An antibody Fv against a MerR transcriptional regulator

The site on this DNA-binding MerR regulator from Actinomycetes is a mostly helical surface where arginines lie among tyrosines, leucines and aspartates. A binder has to cover the nonpolar parts while compensating the charged groups for the water they lose.

Target sequence: MLIGELSRRTGVSPRALRYYEEQGLLDVTRKANGYRTYSPDAATVVVRIRRLLDSGLNSDTIRKLLPCIHGDDPGVELCAEVDDLLRNEIRDIRAEIEELTRRHDALTQLLESSDAP

Starting Fv: VH: QVQLLQGGAGLLKPSETLSLTCAVYGGSLIGFIWSWIRQPPGKGLEWIGEIDHSGNTKYNPSLESRISISVDTSKNQVFLRVRFVTAADTAVYFCSGDGLTSYNPGSADIWGQGTMVTVSS VL: DIVMTQSPLSLPVTPGEPASISCRSSQSLLDSDGLIELVWYLQKPGQAPHLLIYLASNRVSGVPGRFSGSGSGTDFTLKISRVEVEDVGVYYCMQTLQTPFTFGQGTKLEIK

Predicted starting complex, target first:
């Protein structure tokens, strides 16, 4: 299918689809006239990329994760290497939540002290 | 829903460096390509440049020698710097996000509120 | 750089009547995939621009059906079939074919 049809089927802009290709996330071939063409399964791959980007994963992590996904979304399989990457990402996010919580609490306490005339 | 809050200096003297921030709330930098656009008072729009989450930039050649755009993914912020400003750099500056994860191909366009920057003469 | 030229620059209209805005590019906006890399923005007074039309003719979700875009090659048109009071503002075309992305000068739509 051409990029316009893939865009309509997935709800992802042509610019985003080209960005996915540039990041190594989406395979594409070209017709003799230079137009991008996509395999029948490309719409499924694009939906997966979109969901993984929505989850906050970067393109490098998504690139490693995609080969480990062998089916539709409910049938997502995780490789051991990808499992370690996800666990590390979750740990880092948890540490950020803790740090932000500490900062929020400190500023709240300072504000309560300054409001006491 | 993703929101953009802009901050930075509004009043500058010639030759100073303009520094603007765009803080992203309700979403991640990773899902977007971020742009800066400016608008001189009473005039049209000018695209300044863009950056992706990996730090890859494209700049308007007319400004390229004086500008830098950067991201800080840990703070969920995008930055613009313009060196050696003149009165010609007086404008409202907008940050804008082009979503990479849209339900609708044209609905991912998000703009900050704009920051008025005045360069005195 | 691709030069984008709008006409008219000022467009006073009576509510309920049609409006038409022209945009011309200095070169074809047809990209390597056969898509037309042209968008239309509306900037209402005191606001940031917002996208109305992408790829020359596709309405953004939530944009009223009275807005339509057309054209090919170097000549493009935004039409409003029946202007409403909330349509006032400045309309911009922008090419997205190649960096630097460039805007038309803007068309200020006003109520007579």
């Amino acid at each position: 299918m051409l990029i316009g049809e893939l865009s309509r089927r997935t709800g992802v802009s042509p610019r985003a689809l080209r960005y996915y290709e540039e990041q190594g996330l989406l395979d594409v071939t070209r017709k003799a006239n230079g137009y991008r063409t996509y395999s029948p399964d490309a719409a499924t791959v694009v939906v997966r990329i979109r969901r993984l980007l929505d989850s906050g994963l970067n393109s490098d992590t998504i690139r490693k994760l995609l080969p480990c996904i062998h089916g539709d979304d409910p049938g997502v399989e995780l490789c051991a290497e990808v499992d370690d990457l996800l666990r590390n990402e979750i740990r880092d996010i948890r540490a950020e939540i803790e740090e932000l919580t500490r900062r929020h609490d400190a500023l709240t306490q300072l504000l309560e002290s300054s409001d006491a005339p | 829903q993703v929101q953009l809050l802009q901050g930075g200096a509004g009043l500058l003297k010639p030759s100073e460096t303009l520094s603007l921030t765009c803080a992203v709330y309700g979403g991640s930098l990773i899902g977007f390509i971020w742009s800066w656009i400016r608008q001189p008072p009473g005039k049209g729009l000018e695209w300044i440049g863009e950056i992706d989450h990996s730090g890859n930039t494209k700049y308007n050649p007319s400004l390229e020698s004086r500008i830098s755009i950067s991201v800080d993914t840990s703070k969920n912020q995008v930055f613009l710097r313009v060196r050696f400003v003149t009165a010609a750099d007086t404008a409202v500056y907008f940050c804008s996000g082009d979503g990479l994860t849209s339900y609708n191909p044209g609905s991912a366009d998000i703009w900050g509120q704009g920051t008025m920057v005045t360069v005195s003469s | 750089d691709i030069v984008m030229t709008q006409s008219p620059l000022s467009l006073p209209v009576t509510p309920g009547e049609p409006a038409s805005i022209s945009c011309r590019s200095s070169q074809s906006l047809l990209d390597s995939d056969g898509l037309i890399e042209l968008v239309w923005y509306l900037q209402k007074p005191g606001q940031a621009p917002h996208l109305l039309i992408y790829l020359a003719s596709n309405r953004v979700s939530g944009v009223p059906g009275r807005f339509s875009g057309s054209g090919s090659g170097t000549d493009f048109t935004l039409k409003i079939s029946r202007v409403e009071v909330e349509d006032v503002g400045v309309y911009y075309c922008m090419q997205t074919l190649q960096t630097p992305f460039t805007f038309g000068q803007g068309t200020k739509l006003e109520i007579k």

Binder residues carry H: for the heavy chain or L: for the light chain, and target residues have no prefix. Numbering is sequential along each chain. All structures and binding outcomes here are computed, not measured. Each trial modifies the incumbent, the best design so far.

In trial 1, the predicted binding call for H:D98E, H:L100D and L:D33E is a loss. In the incumbent, H:D98 pairs with R15, H:L100 rests against A16 and Y19, and L:D33 forms salt bridges with R18 and R36. The variant cannot be placed reliably, so its contacts are unknown. Putting a charge in the leucine's nonpolar spot is one plausible cost.

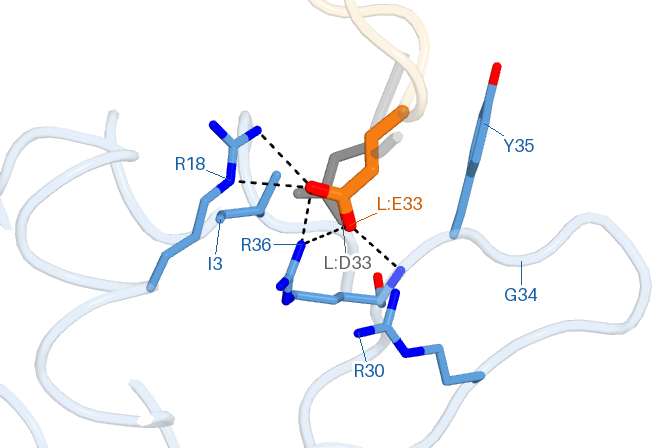
L:D33E is shown near I3, R18 and R36, with the old side chain gray, the new one orange and target residues blue. These views use one predicted model apiece and draw its polar contacts as dashes; some don't hold up in repeat predictions, and the text doesn't count them.

Trial 2 makes H:H53D and H:S54N in CDR-H2. Relative to the incumbent, predicted affinity is raised. The aspartate keeps the histidine's hydrogen bond and packing with Y19, while adding contact with N58 and hydrogen bonds to S59. Where serine only grazes Q23, the longer asparagine hydrogen bonds to Q23, D60 and the backbone of S59 and D60. This wider polar network probably explains the gain, and both substitutions are carried forward.

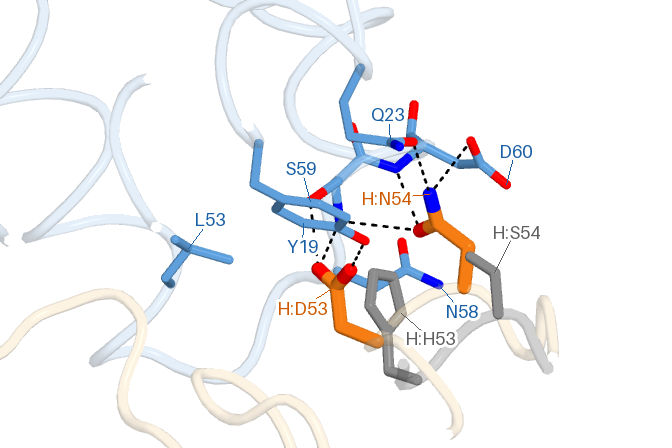
H:H53D and H:S54N are shown with Y19, Q23, N58, S59 and D60.

In trial 3, predicted binding with H:Y103P and L:S32R holds. Proline gives up a backbone hydrogen bond between CDR-H3 and G11. The arginine in CDR-L1 gains one with Y35, but brings its positive charge near R30. These effects may offset each other, and the incumbent stays.

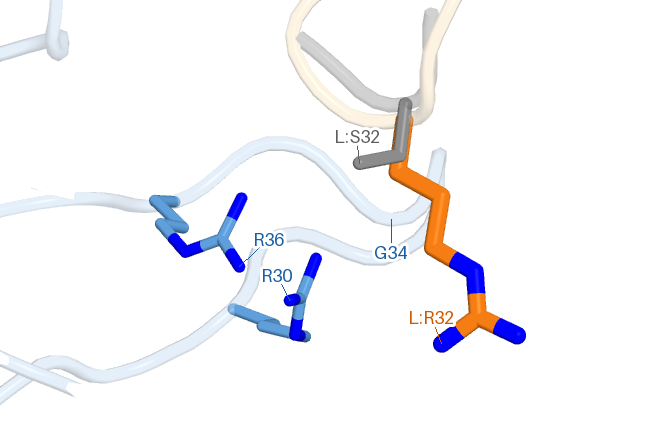
L:S32R is shown with R30, G34 and R36.

In trial 4, H:N54T, H:P105T and L:F101D together seem inconsequential for modelled binding. H:T54 still lies against S59 and D60 but lacks the asparagine's hydrogen bonds. The other two substitutions remove packing on S13 and R15, respectively. The contacts do not explain why this costs so little, though the result suggests that the H:N54 bonds are dispensable. None of the three is kept.

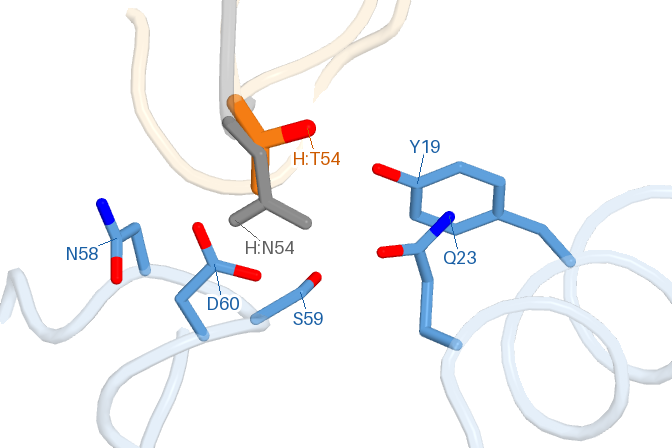
H:N54T is shown with Q23, S59 and D60.

In trial 5, the computed call for H:D52E and H:P105Y is a loss. H:D52 hydrogen bonds to Y19, whereas the longer glutamate only packs there and approaches E22. Nearby H:N54 loses its bonds to the target backbone, and H:Y105 fails to replace the proline's contact with S13. Since that contact also disappears in trial 4 without a net penalty, repulsion from E22 is the likelier cause.

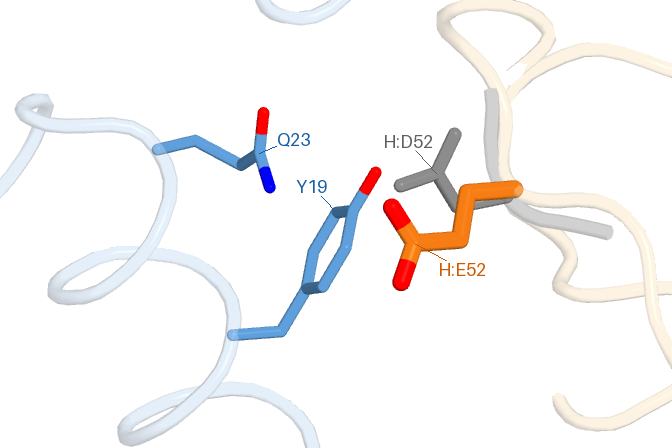
H:D52E is shown with Y19 and Q23.

Trial 6 pairs H:D52N with H:D53E. Predicted affinity is lowered. Both residues keep their predecessors' contacts, with Y19 at the first position and Y19, N58 and S59 at the second, so the contacts offer no explanation. The loop may be sensitive to charge or side-chain length.

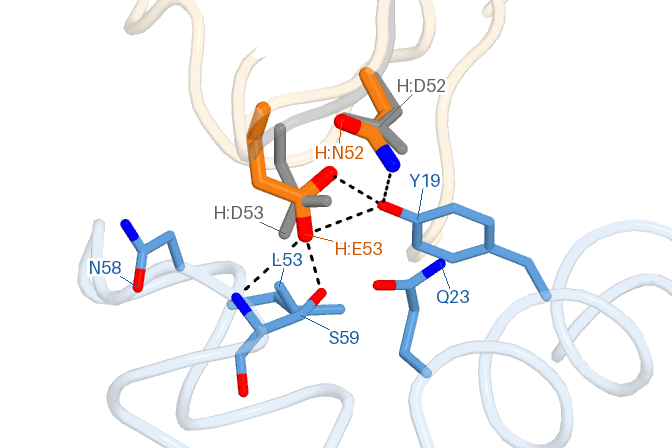
H:D52N and H:D53E are shown with Y19, N58 and S59.

In trial 7, predicted binding with H:D53E, H:T101R and L:D33G worsens greatly. No dependable pose emerges, so any reason must be inferred from the incumbent. There, H:T101 fits against R50, L53 and D54, and an arginine would add bulk and like charge beside R50. Glycine removes the L:D33 carboxylate that bridges R18 and R36, while H:D53E lengthens a side chain already bonded to Y19 and S59.

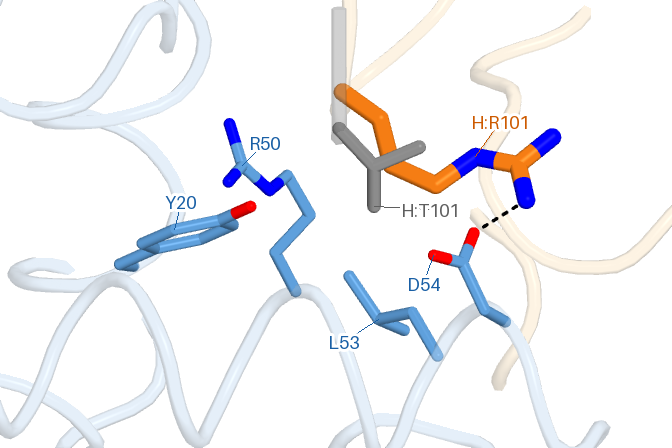
H:T101R is shown with Y20, R50, L53 and D54.

In trial 8, H:G31A and H:D98E appear favorable to modelled binding. Alanine brings CDR-H1 into light contact with L53 and D54, where glycine has no steady partner. Glutamate retains the salt bridge to R15 and also packs against it, presumably through its extra methylene. Both join the incumbent, although neither is tested alone. The result suggests that the loss in trial 1 owes more to H:L100D or L:D33E.

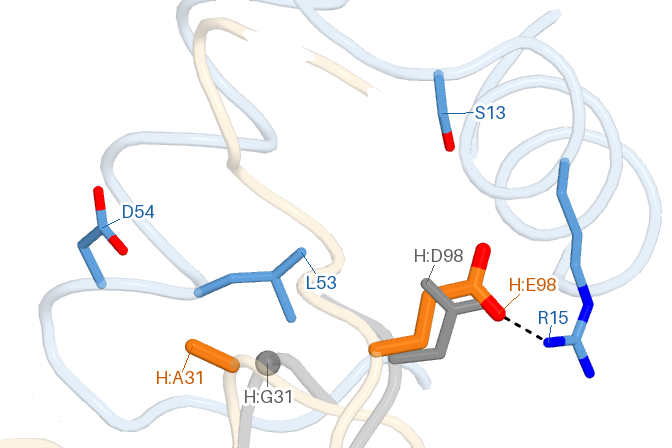
H:D98E and H:G31A are shown with S13, R15, L53 and D54.

In trial 9, the predicted call for L:D31G and L:E37Q is a loss. Both original CDR-L1 acids form salt bridges with R18. Glycine makes no lasting contact, and glutamine offers only a neutral hydrogen bond. The loop's packing on I3 and P14 also goes. R18 appears to prefer a full cluster of carboxylates.

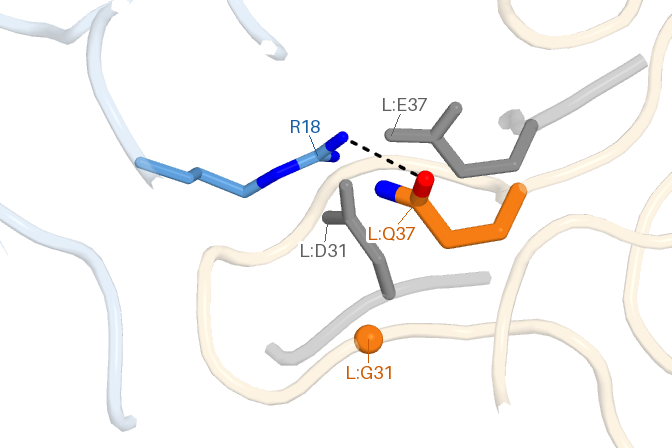
L:E37Q and L:D31G are shown with R18.

Trial 10 introduces H:E50Y and H:T101Y. Expected affinity falls below the incumbent's. The first tyrosine gives up a salt bridge to R15, although L:E37 picks one up. The second still touches R50 and D54, but lacks the threonine's contact with L53 and hydrogen bond to D54. Aromatic bulk seems a poor exchange for at least one of these polar interactions.

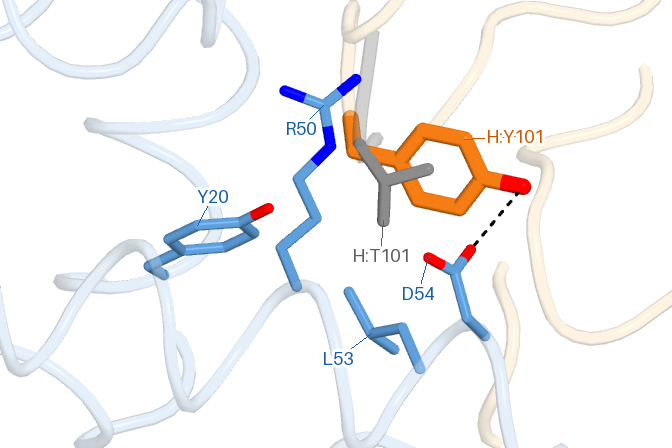
H:T101Y is shown with Y20, R50, L53 and D54.

In trial 11, computed binding with H:G99R and H:S102R is about unchanged. Both original CDR-H3 residues merely brush the target, as does H:R99. H:R102 comes close to the like-charged R50, and H:Y103 trades its R50 contacts for packing on V12 and S13. That packing may balance the repulsion. The incumbent stays.

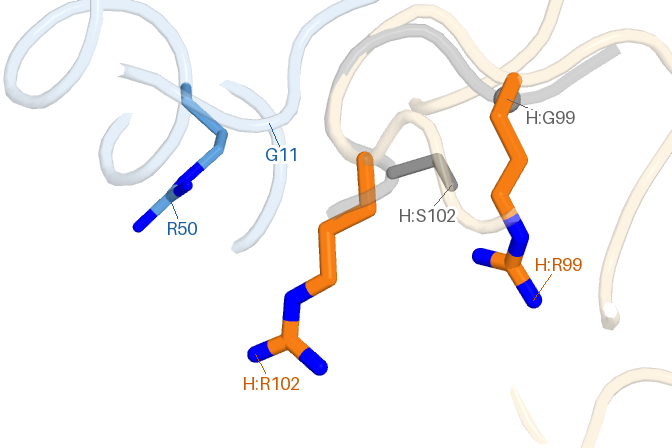
H:S102R and H:G99R are shown with G11 and R50.

In trial 12, H:D52H and H:Y103F seem to make little difference to predicted binding. Histidine lies against Y19 without the aspartate's hydrogen bond. Phenylalanine, lacking the hydroxyl, leaves R50 and packs on G11 while keeping the backbone bond there. Neither lost side-chain bond looks essential, and the pair is not adopted.

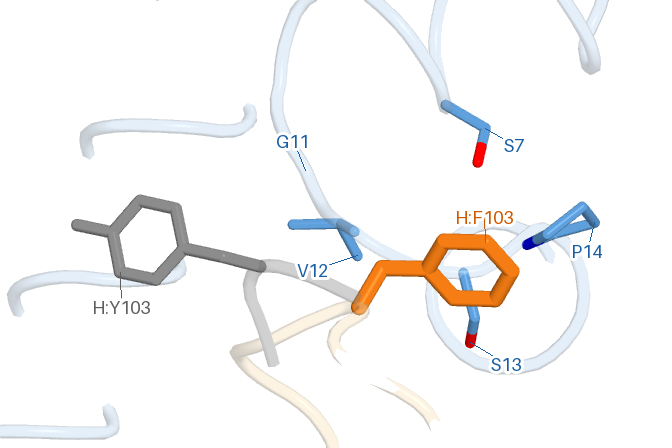
H:Y103F is shown with G11, V12, S13 and P14, with the old binder laid onto the new pose.

In trial 13, the predicted call for H:D53Y and L:D31N is a large loss. Tyrosine keeps a hydrogen bond to S59 but loses those to Y19 and the S59 backbone, and its neighbor H:N54 lets go of D60. Asparagine reduces a salt bridge with R18 to a glancing contact. Disturbing two separate patches at once may account for the size of the drop.

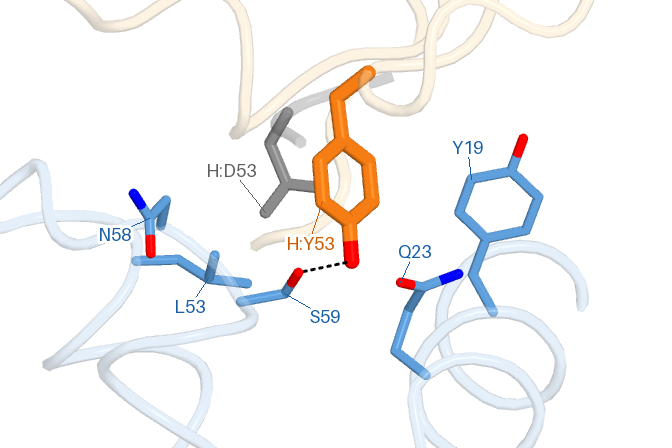
H:D53Y is shown with Y19, N58 and S59.

Trial 14 combines H:D52I and H:N54D. Modelled affinity is lowered. Isoleucine keeps the packing on Y19 but cannot hydrogen bond to it. H:D54 replaces an amide bonded to Q23, S59 and D60 with a negative charge beside D60. Trials 4 and 12 tolerate lost hydrogen bonds at these positions, which points toward repulsion as the cause.

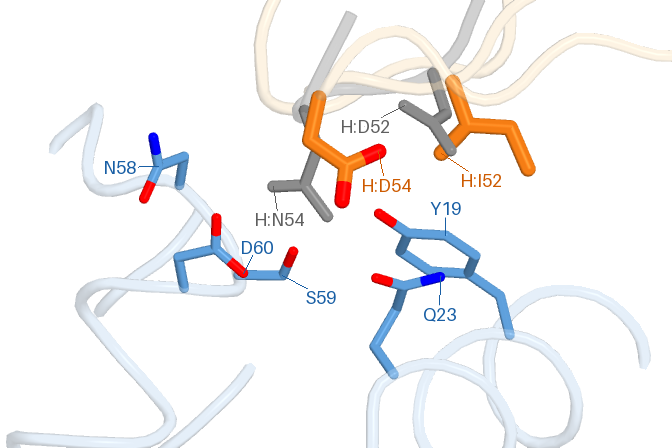
H:N54D and H:D52I are shown with Y19, Q23, S59 and D60.

In trial 15, predicted binding with H:S107P, L:I36N and L:T96Q improves. None of the original residues contacts the target steadily, and among the new ones only L:Q96 in CDR-L3 does, through packing and a backbone hydrogen bond with R15. H:Y103 also shifts from R50 to V12, S13 and P14. The added R15 contact is a plausible contributor, though the other substitutions could act through loop shape. All three are kept.

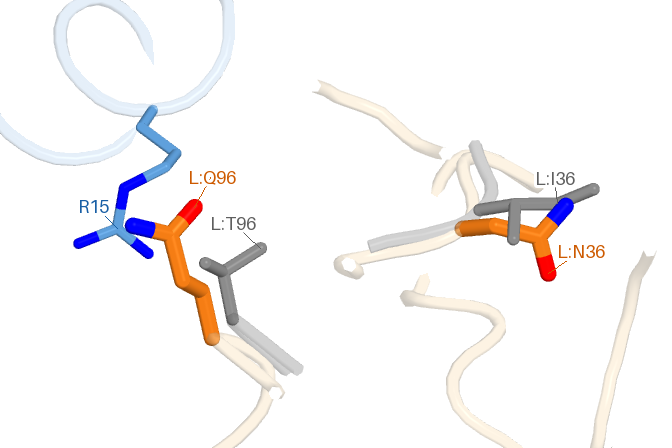
L:T96Q and L:I36N are shown with R15.

The best design overall carries H:G31A, H:H53D, H:S54N, H:D98E, H:S107P, L:I36N and L:T96Q. It is predicted to bind far better than the starting Fv, with moderate confidence in the modelled interface.

Final Fv: VH: QVQLLQGGAGLLKPSETLSLTCAVYGGSLIAFIWSWIRQPPGKGLEWIGEIDDNGNTKYNPSLESRISISVDTSKNQVFLRVRFVTAADTAVYFCSGEGLTSYNPGPADIWGQGTMVTVSS VL: DIVMTQSPLSLPVTPGEPASISCRSSQSLLDSDGLNELVWYLQKPGQAPHLLIYLASNRVSGVPGRFSGSGSGTDFTLKISRVEVEDVGVYYCMQQLQTPFTFGQGTKLEIK

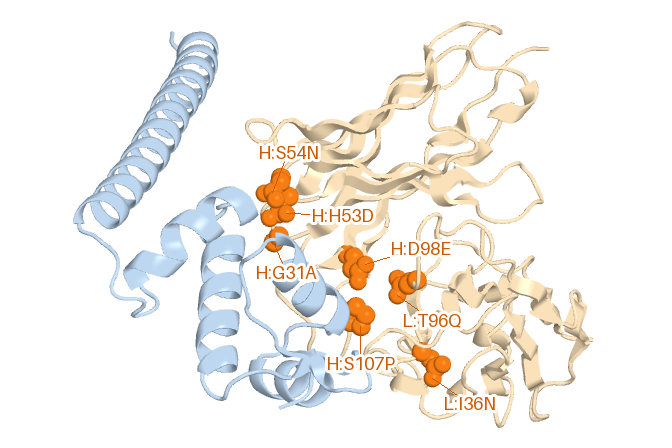
The final complex is shown with the target pale blue, the binder pale orange and side chains that differ from the start as orange spheres.

The predictions favor a binder that surrounds the target's arginines with acids and close packing. L:D31, L:D33 and L:E37 serve R18, with L:D33 also reaching R36, while H:E98 and L:Q96 engage R15. Keeping H:E50 looks prudent, although its salt bridge is not among the final design's main contacts. Around Y19 and S59, the preference is for compact polar residues, with aspartate at H:53 and a neutral side chain such as asparagine at H:54. In CDR-H3, the favored design keeps nonpolar H:L100 against Y19 and small, hydroxyl-bearing H:T101 against L53 and D54, while H:99, H:102 and H:103 tolerate more variety.

Because every trial changes several residues, these preferences remain inferences. On that footing, the predictions argue against neutralizing the CDR-L1 acids, charging H:100, putting bulky residues at H:53 or H:101, and bringing carboxylates close to E22 or D60.